Mutating an antibody Fv against a bacterial cupin

The target was a bacterial cupin type-2 domain-containing protein.

Target sequence: MSSFRARWDDLPEREVLTNNFRTAMTGKETGVNRIRWIHPTVVPTHSHPDCEQTVIVTKGRIIFTVEDDEFTLEPGEIAILPRNVPHGGRSIEGEAEFIEIFAPTRIENLLGFVGSSSMPDPDEGTGA

Starting Fv, with VH and VL each numbered sequentially: VH: EVKLVESGGGLGQPGGSLRLSCATSGFTLSDYAMNWARQPPGKALEWLGFILDKFHGETTEYSASVKGRFTISRDNSQGILYLQMNTLRAEDSATYYCARGNQKGFDYWGQGTSVTVSS VL: DVLMTQTPLSLPVSLGDQASISCRFSQSSPYGDPSYFLEWYLQKSGQSPKLLIYKASDRASGVPDRFSGSGSGTDFTLKISRVEAEDLGVYYCFQGLGLPLTFGGGTKLEIK

A model of the two together, with the target as the first chain:
């Protein structure tokens, strides 16, 4: 498989917080994640001193918090967060999906794959 | 059958260099994150660094104890992982392991290769 | 750096005893729940480490169900319900949540 392209569904997905699933593909300059939330999901307020973050909702709706503001993002909507801007979020209902882009790449987003591979887990059926 | 075999250990000099190899078989190396760890005699395991798979930029990172002195690389076509150890110190004396990452952690480890740096 | 404190350092047991090993983090992370990045390894004398538990509580393939992991936040526990001779060795917790990645200091499970 070419290292220049992949299908999200062919890459490993890892639960990183309760009901919060990350798939990642990372270049030298940027990192891209597909995030999938299943209700209920909460991501506590945090910030990124070393990178800018873009969020693009592709499915469902999420509540996004930025500093003191709270708003709903729907499919096709985008938010861009400069360095050090506090943000968080939570699910509303069902399943939601969004793309995250970080510039430069955030190594911490890849830590779920340090003890893992780009290959799907061969031990299917256990769910564990 | 997945197999990892370290080699290249031995006696080193302070300030010198050694290169360790981890020969891999039974899987496509570029598809996996690979890690190096070490264990000084009678002491705890220490993670040294990783190289991620081809979809995660083959990104490398290192522990503070070796950053700037050690370099992880690999030859995906030959299936060989390397650890270049420069500016050796006595505290680098240890058994060195390579380990393969998967979604469930480090699922395969080599048997280790011993490095002794004279004090 | 995230520090992991593993206790006890030595755990003498009789065969058949229950054993309990603790691993504690110095701090939490907004980047992920530590339980999804917490692993346990066993290293028997003269051998390479072997994965026992991942995601804090999930057993790796072939690991007997007498091994169980639990915990959340910054405190995690590995329990062995009935120690057998093959369980003797050094246990390590490992965190994949933050850089640098770290093993705990180890717990030697040994016969009294």
């Amino acid at each position: 498989m070419s290292s220049f392209r992949a299908r999200w569904d062919d890459l490993p997905e890892r639960e990183v917080l309760t009901n919060n699933f990350r798939t990642a593909m990372t270049g030298k300059e940027t990192g891209v994640n597909r995030i999938r939330w299943i209700h209920p999901t909460v991501v506590p307020t945090h910030s990124h001193p070393d990178c800018e973050q873009t969020v693009i909702v592709t499915k469902g709706r999420i509540i996004f918090t930025v500093e003191d503001d709270e708003f709903t993002l729907e499919p096709g909507e985008i938010a861009i967060l400069p360095r050090n801007v506090p943000h968080g979020g939570r699910s509303i209902e069902g399943e939601a999906e969004f793309i995250e882009i970080f510039a430069p790449t955030r190594i911490e987003n890849l830590l779920g794959f340090v003890g893992s591979s780009s290959m799907p887990d061969p031990d299917e059926g256990t769910g564990a | 059958e997945v197999k990892l075999v370290e080699s290249g250990g031995g006696l080193g000099q302070p300030g010198g260099s050694l290169r360790l190899s981890c020969a891999t078989s039974g899987f496509t190396l570029s598809d996996y994150a690979m890690n190096w760890a070490r264990q000084p005699p009678g002491k705890a395991l220490e993670w040294l660094g990783f190289i991620l798979d081809k979809f995660h930029g083959e990104t490398t990172e290192y522990s503070a104890s070796v950053k700037g002195r050690f370099t992880i690389s690999r030859d995906n076509s030959q299936g060989i992982l390397y650890l270049q150890m420069n500016t050796l110190r006595a505290e680098d004396s240890a058994t060195y392991y390579c380990a393969r990452g998967n979604q469930k952690g480090f699922d395969y480890w080599g048997q280790g290769t011993s490095v002794t740096v004279s004090s | 750096d995230v520090l992991m404190t593993q206790t006890p350092l030595s755990l003498p047991v009789s065969l058949g005893d229950q054993a309990s090993i603790s691993c504690r983090f110095s701090q939490s992370s907004p980047y992920g729940d530590p339980s999804y990045f917490l692993e346990w390894y066993l290293q028997k004398s003269g051998q390479s480490p072997k994965l026992l538990i991942y995601k804090a509580s999930d057993r790796a393939s072939g690991v007997p169900d007498r091994f169980s992991g639990s915990g959340s936040g910054t405190d995690f526990t590995l329990k062995i319900s009935r120690v057998e001779a093959e369980d003797l060795g050094v246990y390590y917790c490992f965190q994949g949540l933050g850089l640098p990645l770290t093993f705990g200091g180890g717990t030697k499970l040994e016969i009294k």

Every structure and effect described here was computed, and none was measured.

1. The first step put glutamate in place of VH Gln103, leucine in place of VL Gly32 and asparagine in place of VL Gly96. The glutamine had rested on target Pro12 and Ser116, while the glycines only grazed the target. The resulting binder was predicted to grip more firmly and became the working design. VL Leu32 settled against target Val16, a plausible hydrophobic gain, and the other two made only light contact, though no mutation could be credited alone.

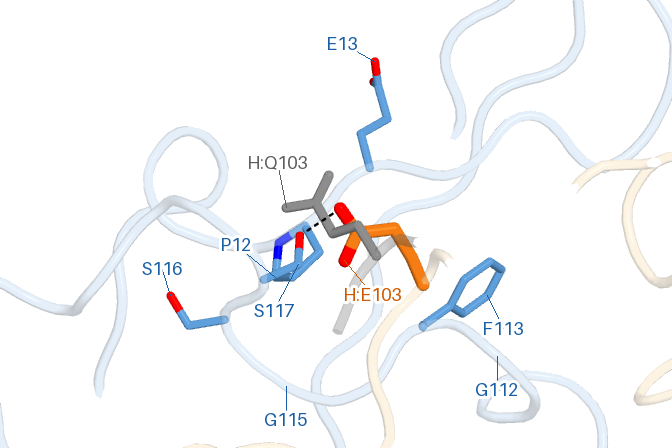
Glutamate (orange) in place of VH Gln103 (gray), with target residues including Pro12, Gly115 and Ser116 in blue. Each close-up shows one of several predicted models, with close polar atoms joined by dashes; the text follows the consensus of the predictions, so the two can differ.

2. Next came asparagine in place of both VH Asp31, which had no stable contact, and VH His56, which touched target Leu110 and hydrogen-bonded to target Ala24's backbone. Predicted affinity went up, and both mutations were kept. VH Asn56 bonded to target Thr26's backbone and retained the leucine contact, while VH Asn31 merely skimmed the surface. The smaller polar group at VH 56 may have fitted better, although VH Leu52 and Phe55 lost some packing.

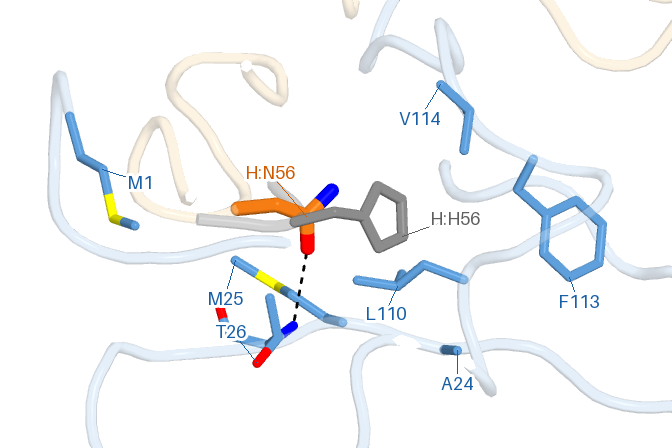
Asparagine in place of VH His56, near target Ala24, Thr26 and Leu110.

3. Histidine went in place of VL Tyr31, which touched target His46 and hydrogen-bonded to Arg106, and phenylalanine in place of VL Leu32, on target Val16. Predicted recognition was far poorer than for the working design, which was retained. No reliable complex emerged, so contacts could not explain the loss.

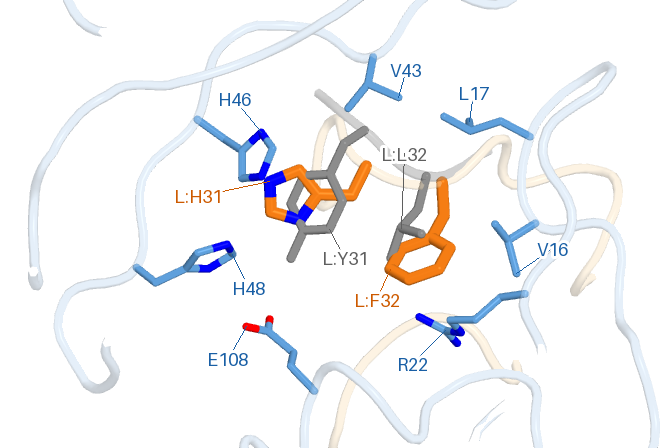
Histidine and phenylalanine in place of VL Tyr31 and Leu32, near target Val16 and His46.

4. This step put tyrosine in place of VH Phe55, which lay against target Ser118, and glycine in place of VL Lys55, which brushed target Arg14. Modelled binding fell, and both were dropped. The tyrosine met target Met119, the glycine had no lasting contact, and VH Glu103 gained target Phe113. These shifts offered no clear cause.

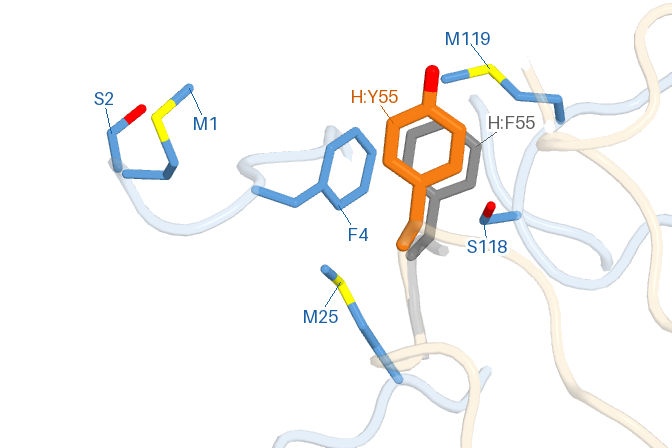
Tyrosine in place of VH Phe55, near target Ser118 and Met119.

5. Leucine went in place of VH Gly26, which had no regular partner, and tyrosine in place of VH Leu52, which grazed target Thr26 and Leu110. Predicted binding weakened sharply, and the working design stood. The binder could not be placed with confidence; a bulky ring may have crowded CDR-H2.

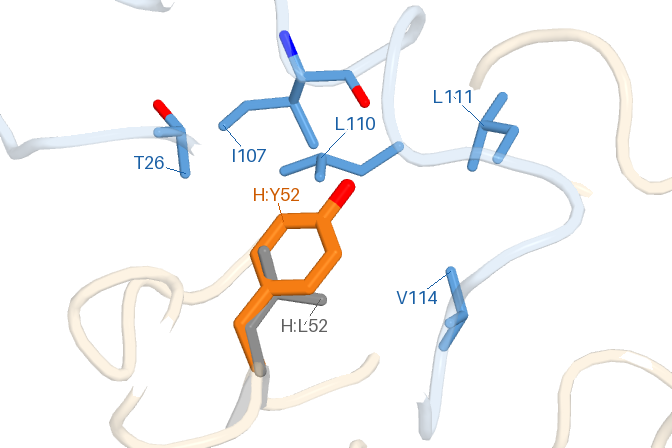
Tyrosine in place of VH Leu52, overlaid on the earlier pose near target Thr26 and Leu110.

6. Isoleucine in place of VL Pro30 came with valine in place of VL Leu32. The proline had skimmed target Pro44 to His46, and the leucine had covered target Val16. The modelled complex seemed more loosely bound, so neither stayed. Valine still reached target Val16, but VL Asn96 lost its hydrogen bond to target Gly112, and VL Leu99 left target Glu108, suggesting that changes in CDR-L1 had unsettled CDR-L3.

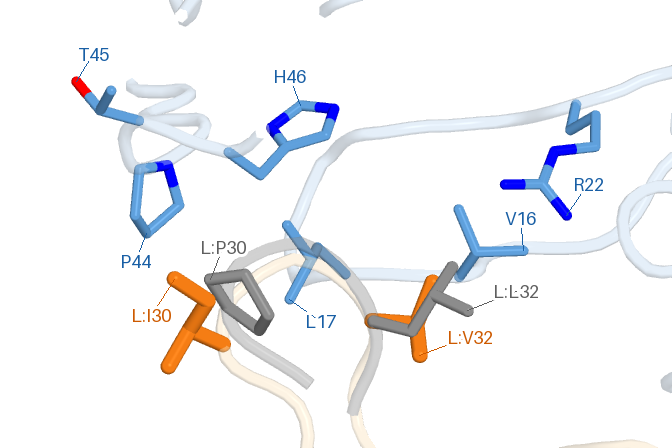
Isoleucine and valine in place of VL Pro30 and Leu32, near target Val16 and Pro44.

7. Aspartate went in place of both VL Tyr31, partner to target His46 and Arg106, and VL Leu32, partner to target Val16. This binder was predicted to grip less firmly and was set aside. VL Asp31 kept only the histidine contact, and VL Asp32 formed a salt bridge with target Arg22. That charge pair apparently could not repay the lost packing and hydrogen bonds, including VH Glu103's bond to target Arg14.

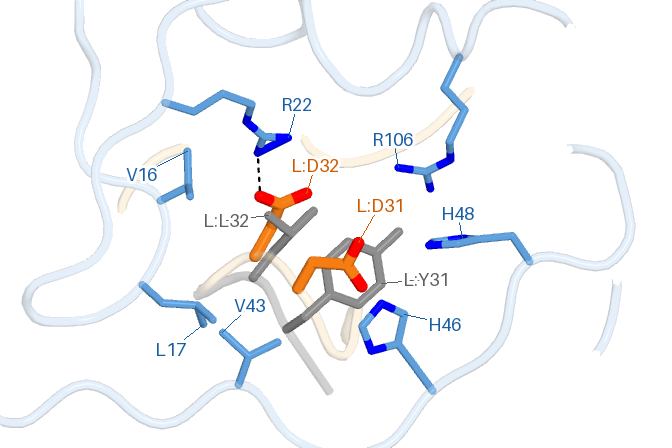
Aspartates in place of VL Tyr31 and Leu32, near target Arg22, His46 and Arg106.

8. This step combined tyrosine in place of VH Phe55, glutamate in place of VL Asp33 and tryptophan in place of VL Phe37. On the target, the first had touched Ser118; the second, Leu17 and the Val16 backbone; the third, Val16, Leu111 and Gly112. Predicted affinity went down steeply, and none was kept. Without a trustworthy pose, crowding by the larger side chains remained a guess.

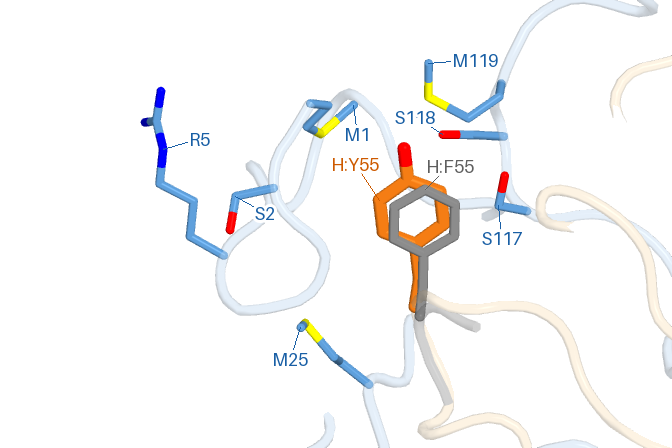
Tyrosine in place of VH Phe55, near target Met25, Ser118 and Met119.

9. Valine went in place of VH Phe55, leucine in place of VL Phe37 and glutamine in place of VL Lys55. The rings had met target Ser118 and the Val16–Leu111 patch respectively, and the lysine had brushed target Arg14. Computed recognition was much poorer, leaving the working design unchanged. Losing two aromatic surfaces may have cost packing, but no dependable structure showed it.

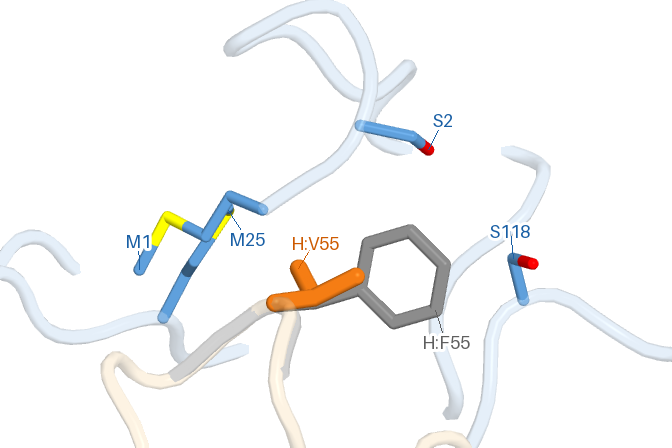
Valine in place of VH Phe55, overlaid on the earlier pose near target Met25 and Ser118.

10. Lysine went in place of VH Arg100 and Asn102, and glycine in place of VL Asp33. The arginine had no stable contact, the asparagine skimmed target Val114 to Ser116, and the aspartate paired backbones with target Val16. Predicted binding fell heavily, and all were discarded. The pose was uncertain, though a flexible glycine could have loosened that backbone pairing.

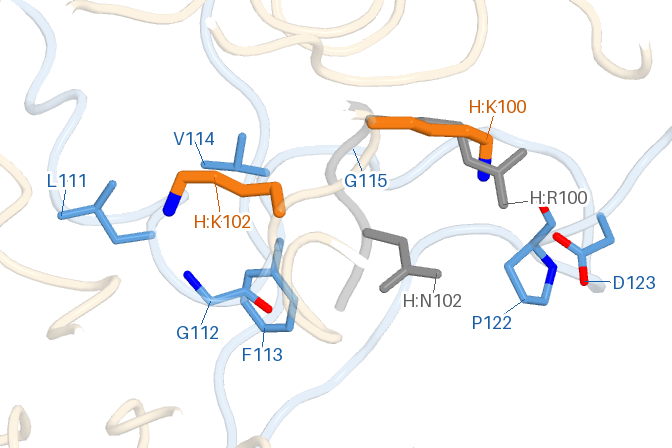
Lysines in place of VH Arg100 and Asn102, overlaid on the earlier pose near target Val114 and Gly115.

11. Lysine in place of VH Thr28, which had no regular partner, accompanied valine in place of VL Leu32, on target Val16. Modelled binding weakened, and neither was adopted. The lysine reached target Asp121 and the valine kept Val16, but the same two CDR-L3 contacts vanished as in step 6. That repetition pointed to the shorter, branched valine, without isolating it.

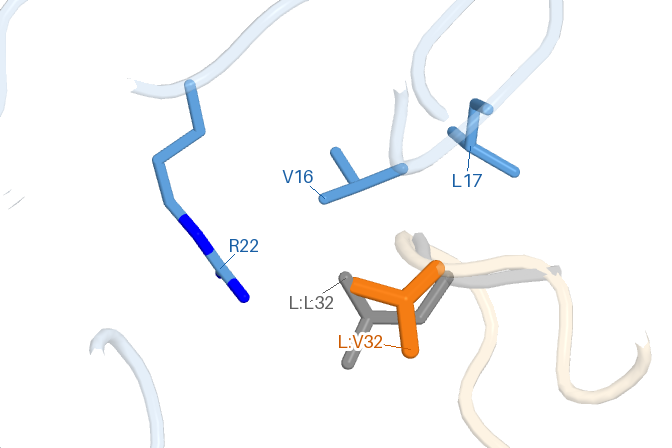
Valine in place of VL Leu32, near target Val16, Leu17 and Arg22.

12. This step put isoleucine in place of VH Ala33, lysine in place of VL Tyr36 and valine in place of VL Phe37. On the target, the alanine had met Gly115; the tyrosine, Arg14 to Val16; the phenylalanine, Val16, Leu111 and Gly112. The modelled complex seemed about as tightly bound, and the working design stayed. Isoleucine reached target Val114 and lysine formed a salt bridge with target Glu15, while valine scarcely made contact. Gains here and nearby may have offset the lost aromatic packing.

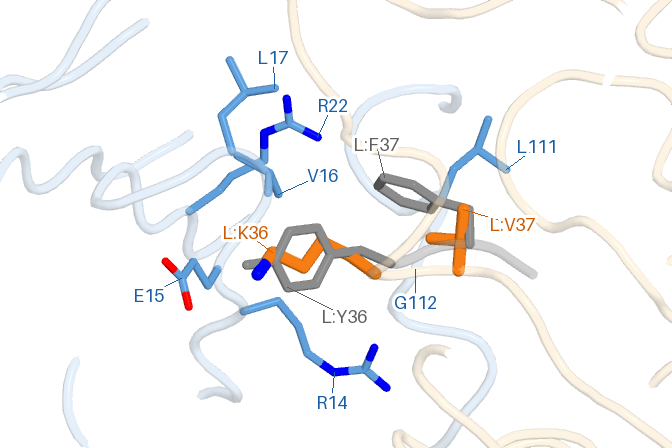
Lysine and valine in place of VL Tyr36 and Phe37, near target Glu15, Val16 and Gly112.

13. Alanine went in place of VH Asn56, which held target Thr26 and Leu110, and phenylalanine in place of VL Leu32, on target Val16. The binder was predicted to grip far less firmly and was rejected. No convincing pose emerged. Alanine's inability to make a side-chain hydrogen bond, or the bulky ring shared with step 3, could have been responsible.

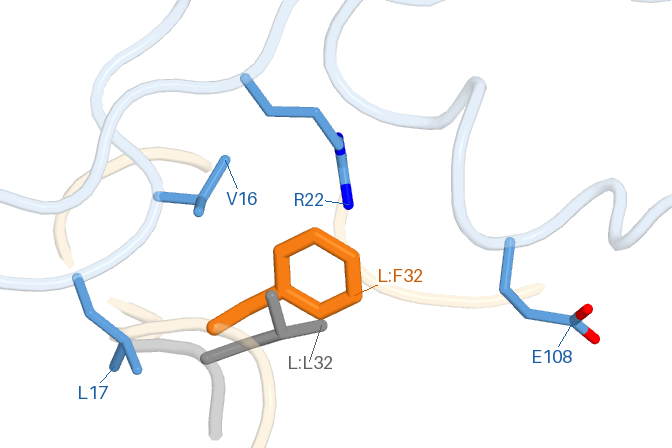
Phenylalanine in place of VL Leu32, near target Val16, Arg22 and Glu108.

14. Proline in place of VL Leu32, on target Val16, came with isoleucine in place of VL Leu97, which grazed target Leu111. Predicted affinity went far down, and both were dropped. Contacts could not be assigned, but proline's constrained backbone may have distorted CDR-L1.

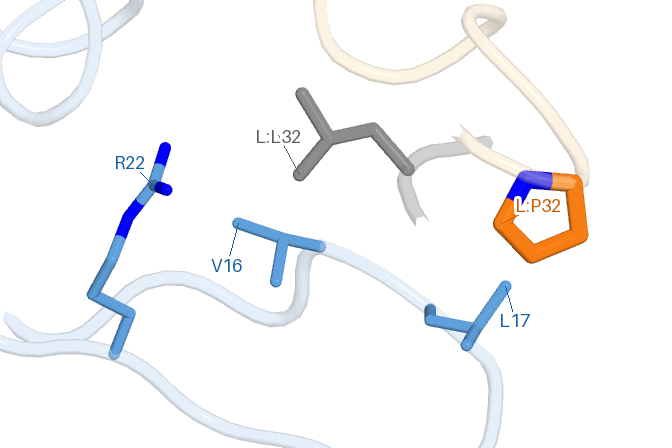
Proline in place of VL Leu32, overlaid on the earlier pose near target Val16 and Leu17.

15. Leucine went in place of VH Asn35, which brushed target Val114, and asparagine in place of VH Tyr108, which had no lasting contact. Predicted recognition was poorer, so the working design stood. Neither new residue engaged the target, yet hydrogen bonds to target Arg14 and Gly112 disappeared, suggesting an indirect effect on loop support.

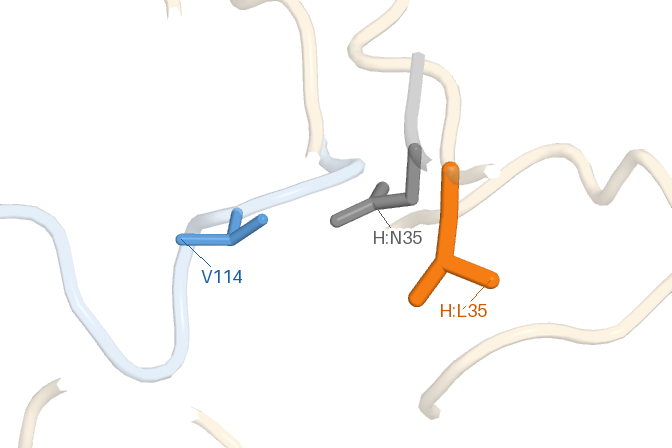
Leucine in place of VH Asn35, near target Val114.

16. In VH, leucine went in place of Tyr32, tyrosine in place of Phe50 and threonine in place of Leu52. The phenylalanine had pressed against target Ile107 and Val114, while the others made glancing contacts. Computed binding fell sharply, and none was kept. The binder had no reliable placement; new hydroxyls may have suited this hydrophobic patch poorly.

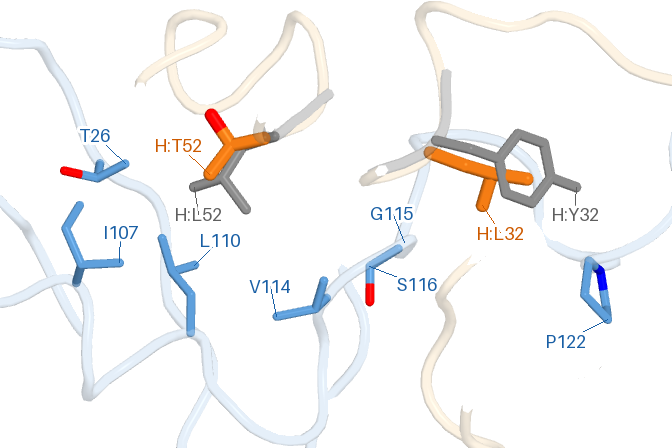
Leucine and threonine in place of VH Tyr32 and Leu52, overlaid on the earlier pose near target Leu110 and Gly115.

17. Proline went in place of VL Ser29, which had no stable contact, and serine in place of VL Tyr36, which lay on target Glu15 and Val16 and bonded through its backbone to target Arg14. Predicted binding improved, and both joined the working design. Serine kept that bond, packed against the arginine and hydrogen-bonded to target Glu15's backbone. The new proline stayed off the target but may have steadied the loop, as VL Pro30 now rested on target Pro44. Either mutation could have helped.

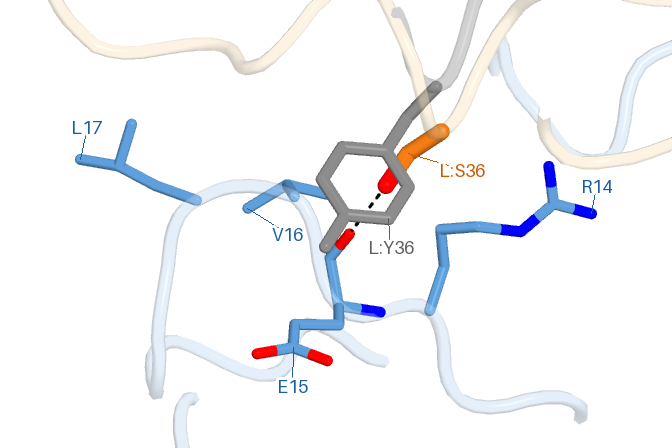
Serine in place of VL Tyr36, near target Arg14, Glu15 and Val16.

The best design carried the mutations of steps 1, 2 and 17. It was predicted to bind far better than the start, with moderate confidence in its interface.

Final sequences: VH: EVKLVESGGGLGQPGGSLRLSCATSGFTLSNYAMNWARQPPGKALEWLGFILDKFNGETTEYSASVKGRFTISRDNSQGILYLQMNTLRAEDSATYYCARGNEKGFDYWGQGTSVTVSS VL: DVLMTQTPLSLPVSLGDQASISCRFSQSPPYLDPSSFLEWYLQKSGQSPKLLIYKASDRASGVPDRFSGSGSGTDFTLKISRVEAEDLGVYYCFQNLGLPLTFGGGTKLEIK

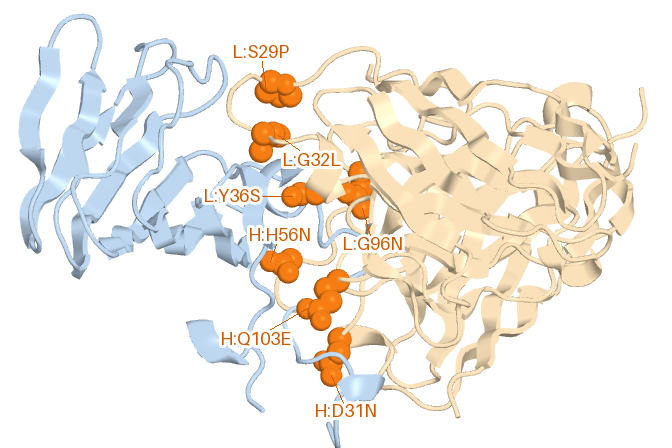
The final complex, with the target pale blue, the binder pale orange and side chains changed from the start as orange spheres.

In VL, the predictions favored a CDR-L1 fitted along target Arg14 to Leu17, with a medium-sized hydrophobic Leu32, backbone pairing from Asp33 and a small polar Ser36, introduced alongside Pro29. Aromatic VL Tyr31 met target His46, VL Phe37 covered target Val16 and Leu111, and VL Asn96 bonded to target Gly112. In VH, they favored nonpolar Phe50 and Leu52 around target Ile107, aromatic Phe55, a compact hydrogen-bonding Asn56 at target Thr26, and CDR-H3 backbone bonds to target Arg14 and Gly115.

They disfavored variants with phenylalanine, valine, proline or aspartate at VL 32, replacements of VL Tyr31, VL Asp33 or VH Phe55, and hydroxyl-bearing side chains at VH 50 or 52. Because the mutations always came in groups, each of these preferences remained an inference.